The starting design was a nanobody that sat with all three of its CDR loops against a DUF2442 domain-containing protein from Chromatiaceae. Every structure and binding outcome described here was predicted by computer, and none was measured.

Target sequence: MDWDVKEAHVLEHGCIYVKFADGLEGKVRFQPTAYRGVFAKLRDPAEFNKLMVNGYFVTWPGELDLAPDAMHEQIEQSGEWIIH

Starting nanobody, numbered sequentially along its chain: QVQLQESGGGLVQAGGSLRLSCAASGHTFGITAMGWFRQAPGKEREFVGAITNWRGRTSYADSVKDRFTISRDNAKNTVYLEMNNLKPEDTAVYYCAADTIGMSYLEYPEGYDYWGQGTQVTVSS

Here is the predicted structure of the unmutated complex.
């Protein structure tokens, strides 16, 4: 899939770099309001740093997944996905 | 905006099978996952299963695993719930939900921003 994530890593707390199979790259940025529900634990930098790529998508322990198609669309439009 | 319409509900005997459909219309290109939830009288809405747009990844509640199957027809913007070996405790209103946000926590109602009206499934003993 064009939006398969090939690599991702933490740039700083709340911000990650991503690169897709089609060569698109950009950033995902968490606003303070994004740390809610099951994602609230990512407010802790130690938990945020446990970021992984699970074959083709970004995830954290506990099945905290970011949808790669939504991510690709936002990055394609503006260079980053700002999650509120 | 996204509109979701469930269909296929009805009365079925225990041990029987039923197939629910959820047709999505409107701005469907933004849908990244679709889920099924159910609510019996006097109970909270509970997760049944979900499917993602990205690689058709599926998840199911333990109570329906191996009996229910979710599939997707992308050409029709429709998601199906195949329910086999139905039990009286499966009796509920079944709701279709769509996620257009992309923070995937598919087993929780809070992970979905659009909901259908529901379809009644009644399993008689």
């Amino acid at each position: 899939m064009d939006w398969d994530v090939k690599e991702a890593h933490v740039l700083e707390h709340g911000c990650i770099y991503v690169k897709f199979a089609d060569g698109l790259e950009g950033k995902v940025r968490f606003q303070p309001t994004a740390y809610r529900g099951v994602f609230a634990k990512l407010r802790d930098p130690a938990e945020f740093n446990k970021l992984m790529v699970n074959g083709y998508f970004v995830t954290w322990p506990g099945e905290l997944d970011l949808a790669p198609d939504a991510m690709h669309e936002q990055i394609e439009q503006s260079g980053e996905w700002i999650i509120h | 905006q996204v509109q979701l319409q469930e269909s296929g509900g009805g009365l079925v005997q225990a041990g029987g099978s039923l197939r629910l459909s959820c047709a999505a219309s409107g701005h469907t290109f933004g849908i990244t996952a679709m889920g099924w939830f159910r609510q019996a009288p006097g109970k909270e809405r509970e997760f049944v299963g979900a499917i993602t747009n990205w690689r058709g990844r599926t998840s199911y509640a333990d109570s329906v695993k191996d009996r229910f199957t979710i599939s997707r027809d992308n050409a029709k913007n429709t998601v199906y719930l195949e329910m086999n070996n139905l039990k009286p405790e499966d009796t509920a209103v079944y709701y279709c939900a769509a996620d257009t946000i992309g923070m995937s926590y598919l087993e929780y109602p809070e992970g979905y921003d659009y909901w259908g009206q529901g379809t009644q499934v009644t399993v008689s003993s």

The nanobody's CDR3 ran along a target strand, its Gly102 and Ser104 making backbone hydrogen bonds to target Ala67 and Asp65. Binder Met103, Tyr105 and Tyr108 covered a hydrophobic patch formed by target Val38, Phe39 and Ile83. In CDR2, Arg55 and Arg57 formed salt bridges with target Asp4 and Asp65, while Trp54 lay across the surface around target Tyr56 and Pro68. Binder Asn53 and, from CDR1, Thr32 both hydrogen-bonded to target Asp69.

The first step, R55E, reversed the charge of the binder arginine that paired with target Asp4 and rested on Tyr56. Predicted binding was weaker, and the variant could not be placed reliably on the target. A glutamate here probably replaced an attraction to Asp4 with repulsion.

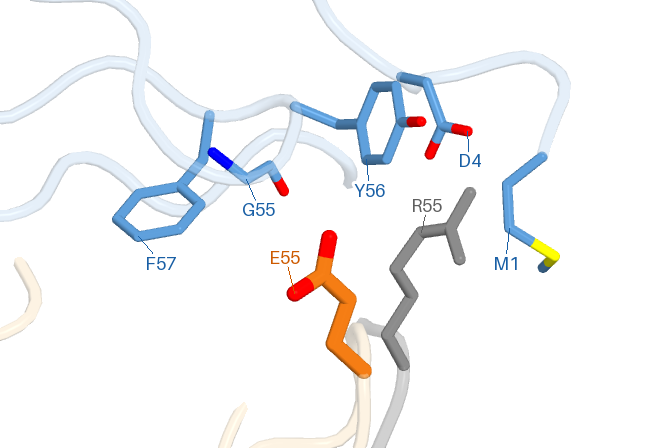
R55E beside target Asp4 and Tyr56, with the old side chain in gray, the new one in orange and target residues in blue. The close-ups each come from a single predicted structure, whose polar contacts are dashed; the description keeps to bonds found in a majority of the models.

Next came I31F+T32S+I101V+G102K. Binder Ile31 had grazed target Asp69, and Ile101 had grazed Ala70 and Trp81; Thr32 and Gly102 supplied hydrogen bonds to target Asp69 and Ala67. The set was expected to hurt. No dependable pose emerged, so the loss could not be traced to one substitution.

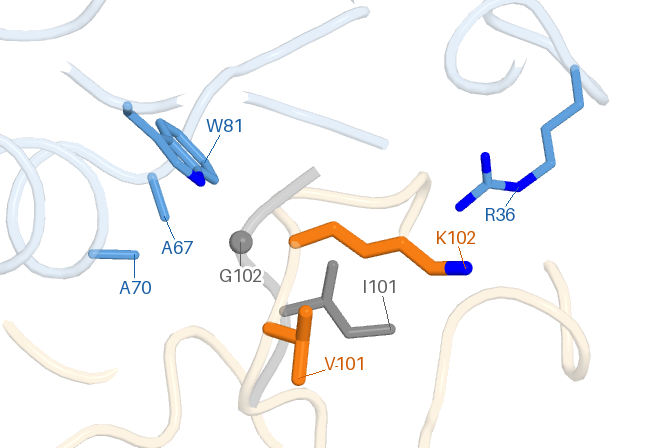
G102K and I101V, overlaid on the earlier design's pose, near target Arg36, Ala67, Ala70 and Trp81.

R55E+I101K+G102P+Y105A changed the binder's partner for target Asp4, its light contact with Trp81, its backbone link to Ala67 and its ring on Val38 and Phe39. Predicted binding was greatly reduced, with no credible placement. Proline lacks an amide hydrogen and restricts the backbone, so it may have disturbed the strand pairing, although the charge reversal and the other changes could also have contributed.

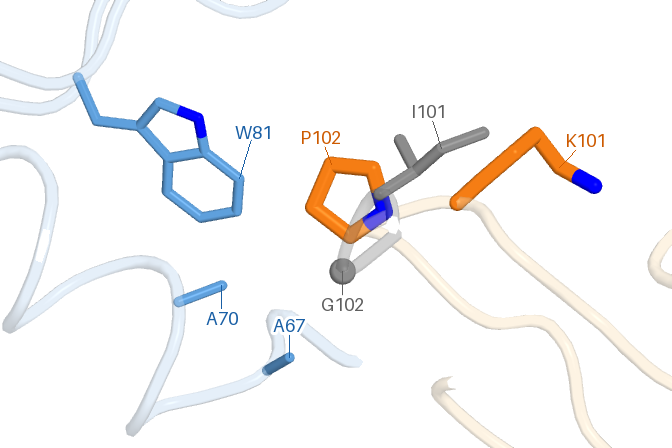
G102P and I101K near target Ala67, Ala70 and Trp81.

I101T put a smaller, polar side chain in place of the CDR3 isoleucine that brushed target Ala70 and Trp81. Predicted binding was essentially unchanged, and the starting sequence remained the working design. Threonine kept a faint contact with Trp81, while binder Thr32 lost its hydrogen bond to target Asp69. Neither the isoleucine nor that bond seemed to contribute much.

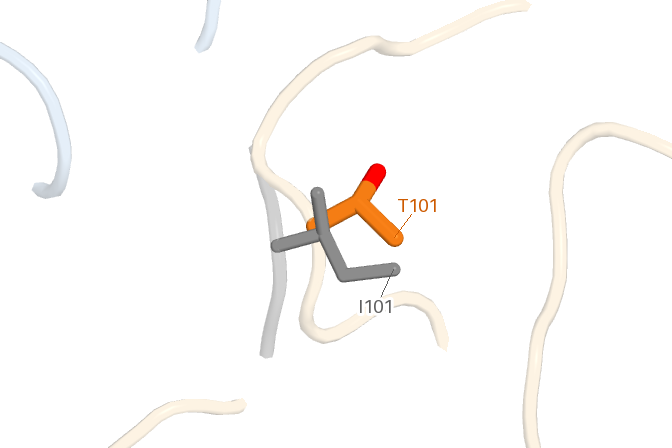
I101T, with no target residue close enough to be drawn.

T32Y+N53F+Y105R+E107H replaced both hydrogen-bond partners of target Asp69, the tyrosine on the hydrophobic patch and a binder glutamate lying near the like-charged target Glu63. The combination was predicted to be severely damaging and gave no trustworthy pose. Bulky rings beside Asp69 and a charge on a nonpolar surface may have outweighed any relief of repulsion.

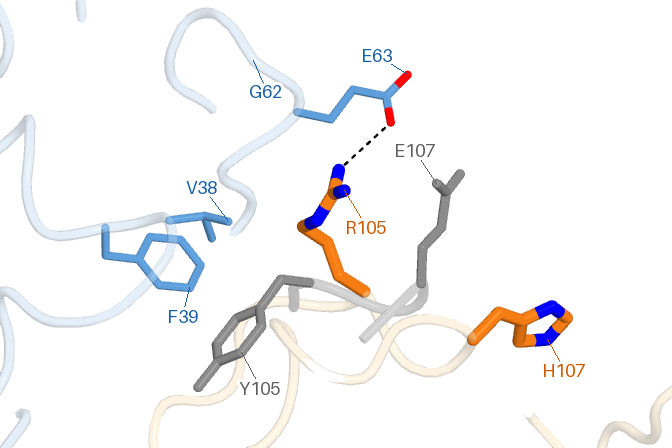
Y105R and E107H near target Val38, Phe39 and Glu63.

In T32S+R55A+I101F+E107I, the outgoing binder residues had respectively bonded to target Asp69, paired with Asp4, skimmed Ala70 and Trp81, and faced Glu63. Predicted binding was much weaker. The binding geometry was again uncertain, leaving the removal of the Asp4 salt bridge as one plausible cause among several.

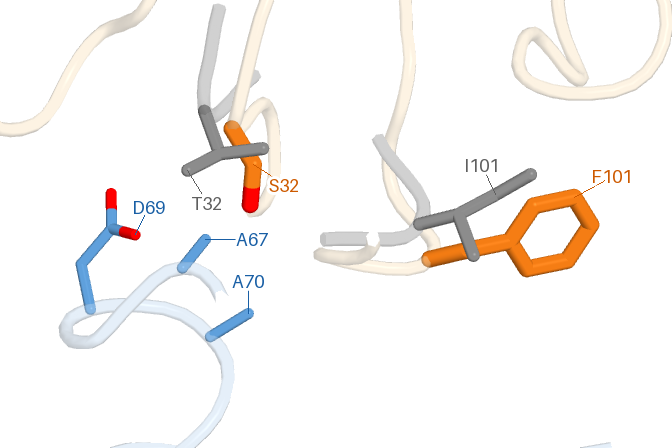
T32S and I101F near target Ala67, Asp69 and Ala70.

W54Y exchanged one aromatic residue for another in CDR2, where tryptophan had covered target Tyr56, Phe57, Ala67, Pro68 and Asp69. Predicted binding was much stronger, and this variant became the working design. Tyrosine stayed against Tyr56, Pro68 and Asp69 but also engaged the target's N-terminus, lying against Met1, Trp3 and Asp4 and hydrogen-bonding to their backbone and to the Asp4 side chain. Its hydroxyl can both donate and accept hydrogen bonds, which probably suited this polar rim while the ring preserved packing. The bond from binder Thr32 to target Asp69 was lost along the way.

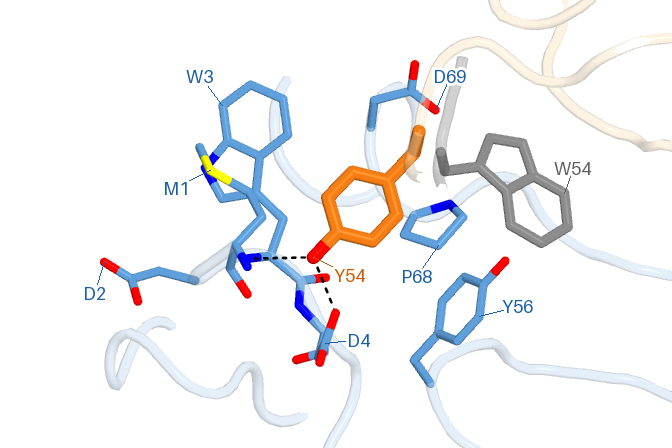
W54Y among target Met1, Trp3, Asp4, Tyr56, Pro68 and Asp69.

On that background, G102Y added a ring to the CDR3 glycine whose backbone bonded to target Ala67. The substitution was expected to hurt badly, and no reliable pose was found. A large side chain may not have fitted where the two backbones approached so closely.

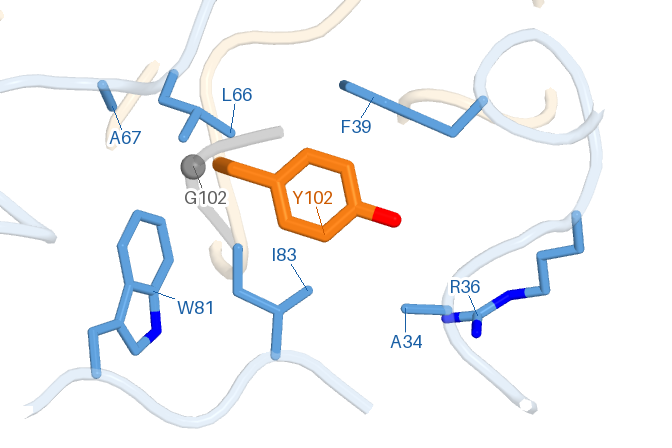
G102Y near target Phe39, Leu66, Ala67, Trp81 and Ile83.

Y54H put an imidazole in place of the binder phenol that linked the target's N-terminus with Tyr56, Pro68 and Asp69. Predicted binding was reduced, so Tyr54 stayed. Histidine still bonded to target Asp4 and touched Trp3, Tyr56 and Pro68, but the bonds to the target backbone disappeared, as did contact with Met1 and Asp69. The shorter side chain apparently lacked the necessary reach.

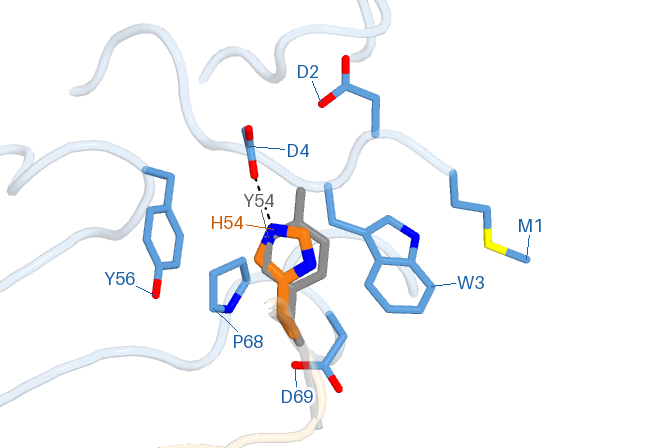
Y54H among target Met1, Trp3, Asp4, Tyr56 and Pro68.

G102Q gave a flexible, polar side chain to the glycine paired with target Ala67. Predicted binding was far weaker. Glutamine leaned on target Trp81, but the backbone bond to Ala67 was gone. Taken with the tyrosine result, this suggested that the pairing depended on glycine's small size or its conformational freedom.

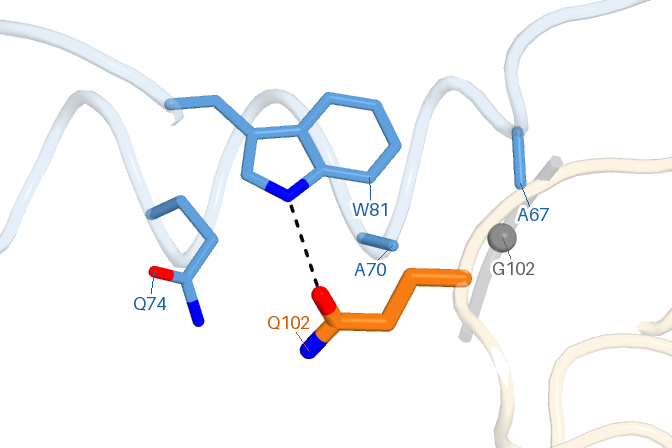
G102Q near target Ala67, Ala70, Gln74 and Trp81.

S104I changed the CDR3 serine that lay against target Asp65 and bonded to its backbone. It was predicted to be advantageous and joined Tyr54 in the working design. Isoleucine preserved both interactions and also reached target Ala67. The extra nonpolar contact probably helped, perhaps along with the preference of β-branched residues for an extended backbone.

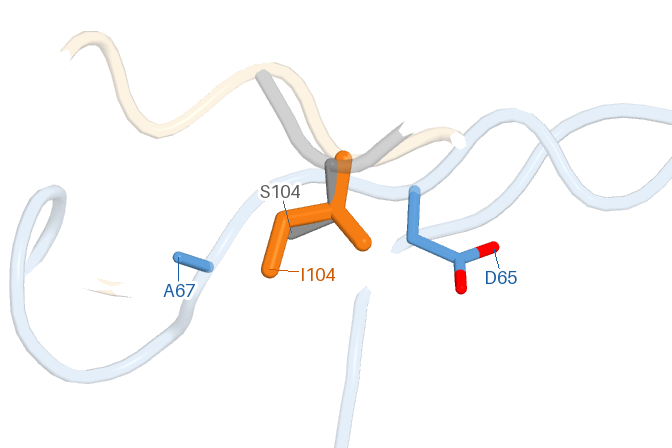
S104I beside target Asp65 and Ala67.

T32K lengthened and charged the CDR1 residue that by then only rested on target Ala67. The substitution was predicted to be tolerated, without clear gain, and was not adopted at this step. Lysine lay along target Asp69 and Ala70 and formed a salt bridge with Glu73. The cost of desolvating and ordering a flexible side chain may have offset the new ion pair.

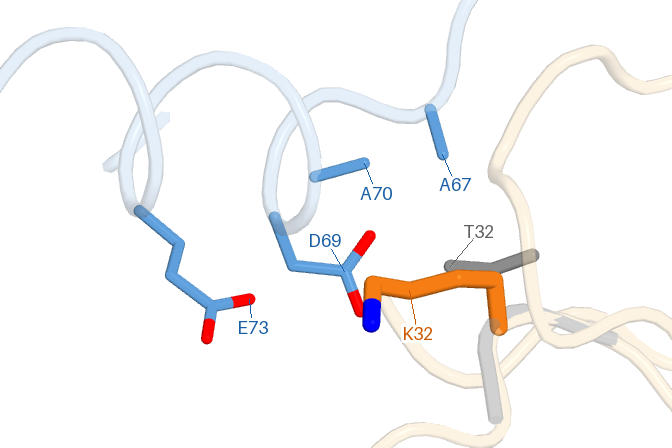
T32K near target Ala67, Asp69, Ala70 and Glu73.

P109E altered a CDR3 proline that had no persistent contact with the target. Predicted binding stayed about the same, and the working design was left as it was. The glutamate found no lasting partner either, consistent with a position outside the interface.

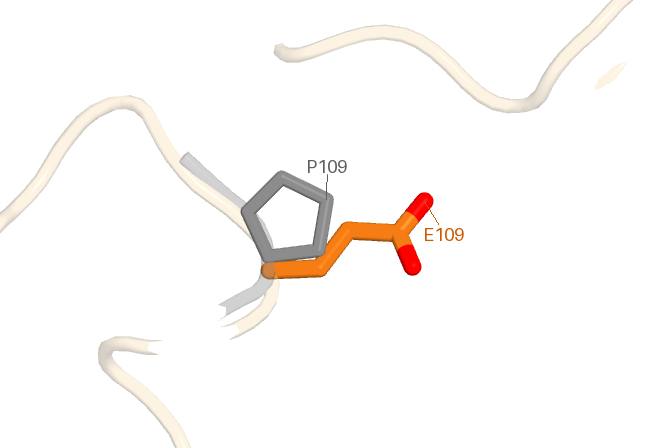
P109E, with no target residue near enough to be shown.

T32K+Y105A+P109E+G111M combined those two substitutions with two more in CDR3. Binder Thr32 had touched target Ala67 and Tyr105 now sat on Val38 and Leu64, whereas Pro109 and Gly111 had no regular partners. Predicted binding was improved, and all four entered the working design.

Lys32 again paired with target Glu73, and Glu109 remained free. Ala105 only skimmed the hydrophobic patch, but Met111 settled on target Val38 and Phe39. Binder Tyr108 also gained contact with Val38, while Met103 lost one with target Ala34. Since T32K and P109E had each been neutral alone, the repacking by Ala105 and Met111 was a plausible source of the gain, though no variant isolated it.

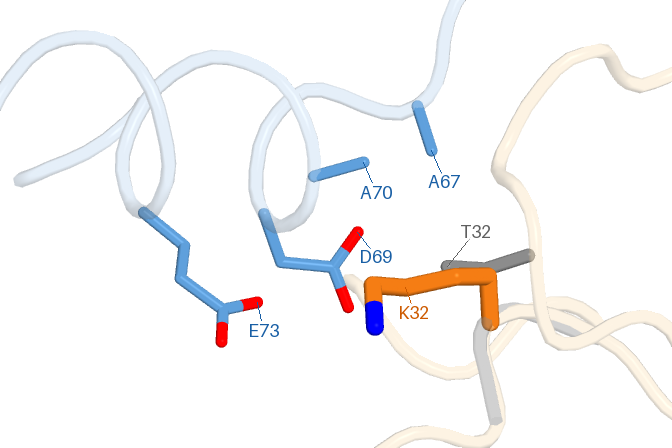
T32K, one of the combined substitutions, near target Ala67, Asp69, Ala70 and Glu73.

I104L moved the branch point of the binder side chain lying on target Asp65 and Ala67. It was expected neither to help nor to hurt, and Ile104 was retained. Leucine made the same contacts and the same backbone bond, suggesting that nonpolar bulk mattered more here than β-branching.

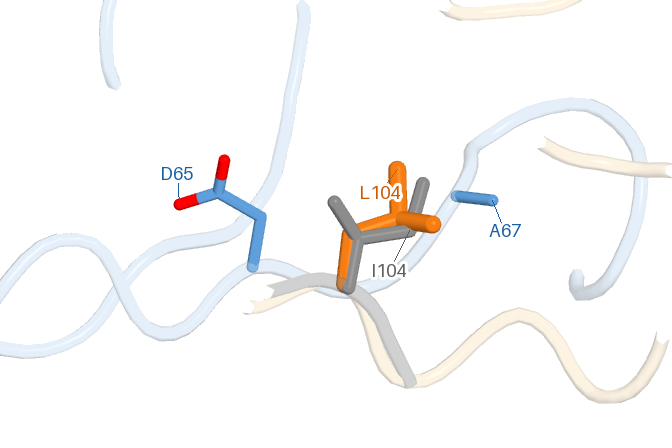
I104L beside target Asp65 and Ala67.

K32T+T52S+Y54W+I104S restored three starting residues and changed binder Thr52, which had no stable target contact. Lys32 had paired with target Glu73, Tyr54 had held the N-terminus, and Ile104 had covered Asp65 and Ala67. Predicted binding was sharply reduced. Thr32 returned to target Ala67 without a salt bridge, Trp54 lay on Tyr56, Phe57, Ala67 and Pro68 without the N-terminal bonds, and Ser104 kept only Asp65. Ser52 stayed out of contact, and binder Met103 picked up target Arg36. The earlier single substitutions pointed to positions 54 and 104 as the likely causes.

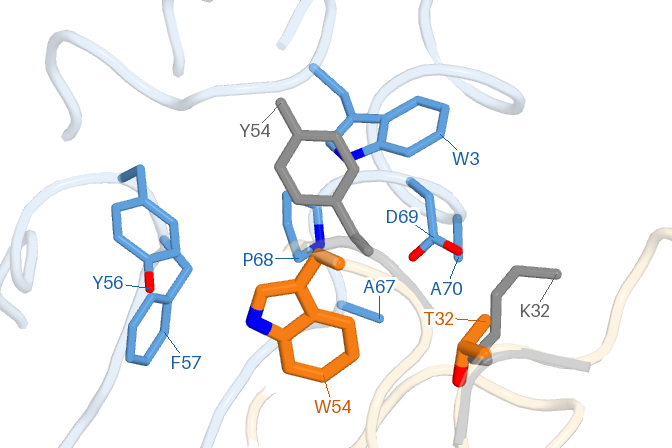
Y54W and K32T near target Trp3, Tyr56, Phe57, Ala67, Pro68 and Asp69.

The best design overall was therefore T32K+W54Y+S104I+Y105A+P109E+G111M. Its interface was modelled with confidence, and its predicted binding was much stronger than that of the starting nanobody.

Final sequence: QVQLQESGGGLVQAGGSLRLSCAASGHTFGIKAMGWFRQAPGKEREFVGAITNYRGRTSYADSVKDRFTISRDNAKNTVYLEMNNLKPEDTAVYYCAADTIGMIALEYEEMYDYWGQGTQVTVSS

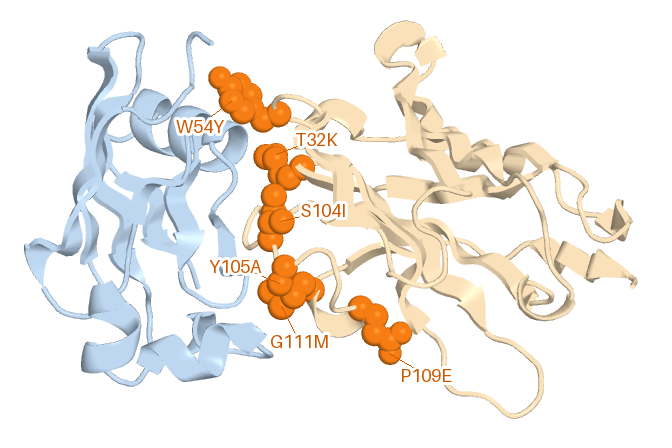
The whole final complex, with the target in pale blue, the binder in pale orange and side chains that differ from the start as orange spheres.

Against this target, the predictions favored above all a tyrosine at binder position 54, able to pack on target Tyr56 and Pro68 while hydrogen-bonding to the N-terminal backbone. They favored a CDR3 paired with the backbone of target Asp65 and Ala67, with glycine at 102 and isoleucine or leucine at 104. The preferred design also covered target Val38, Phe39 and Ile83 with Met103, Tyr108 and Met111, and met the acidic Asp4, Asp65 and Asp69 with Arg55, Arg57 and Asn53, although of these only Arg55 was varied alone. Binder positions 32, 101 and 109 tolerated the single substitutions tried. The changes to avoid, on these predictions, were an acidic residue at 55, tryptophan or histidine at 54, and a bulky side chain at 102.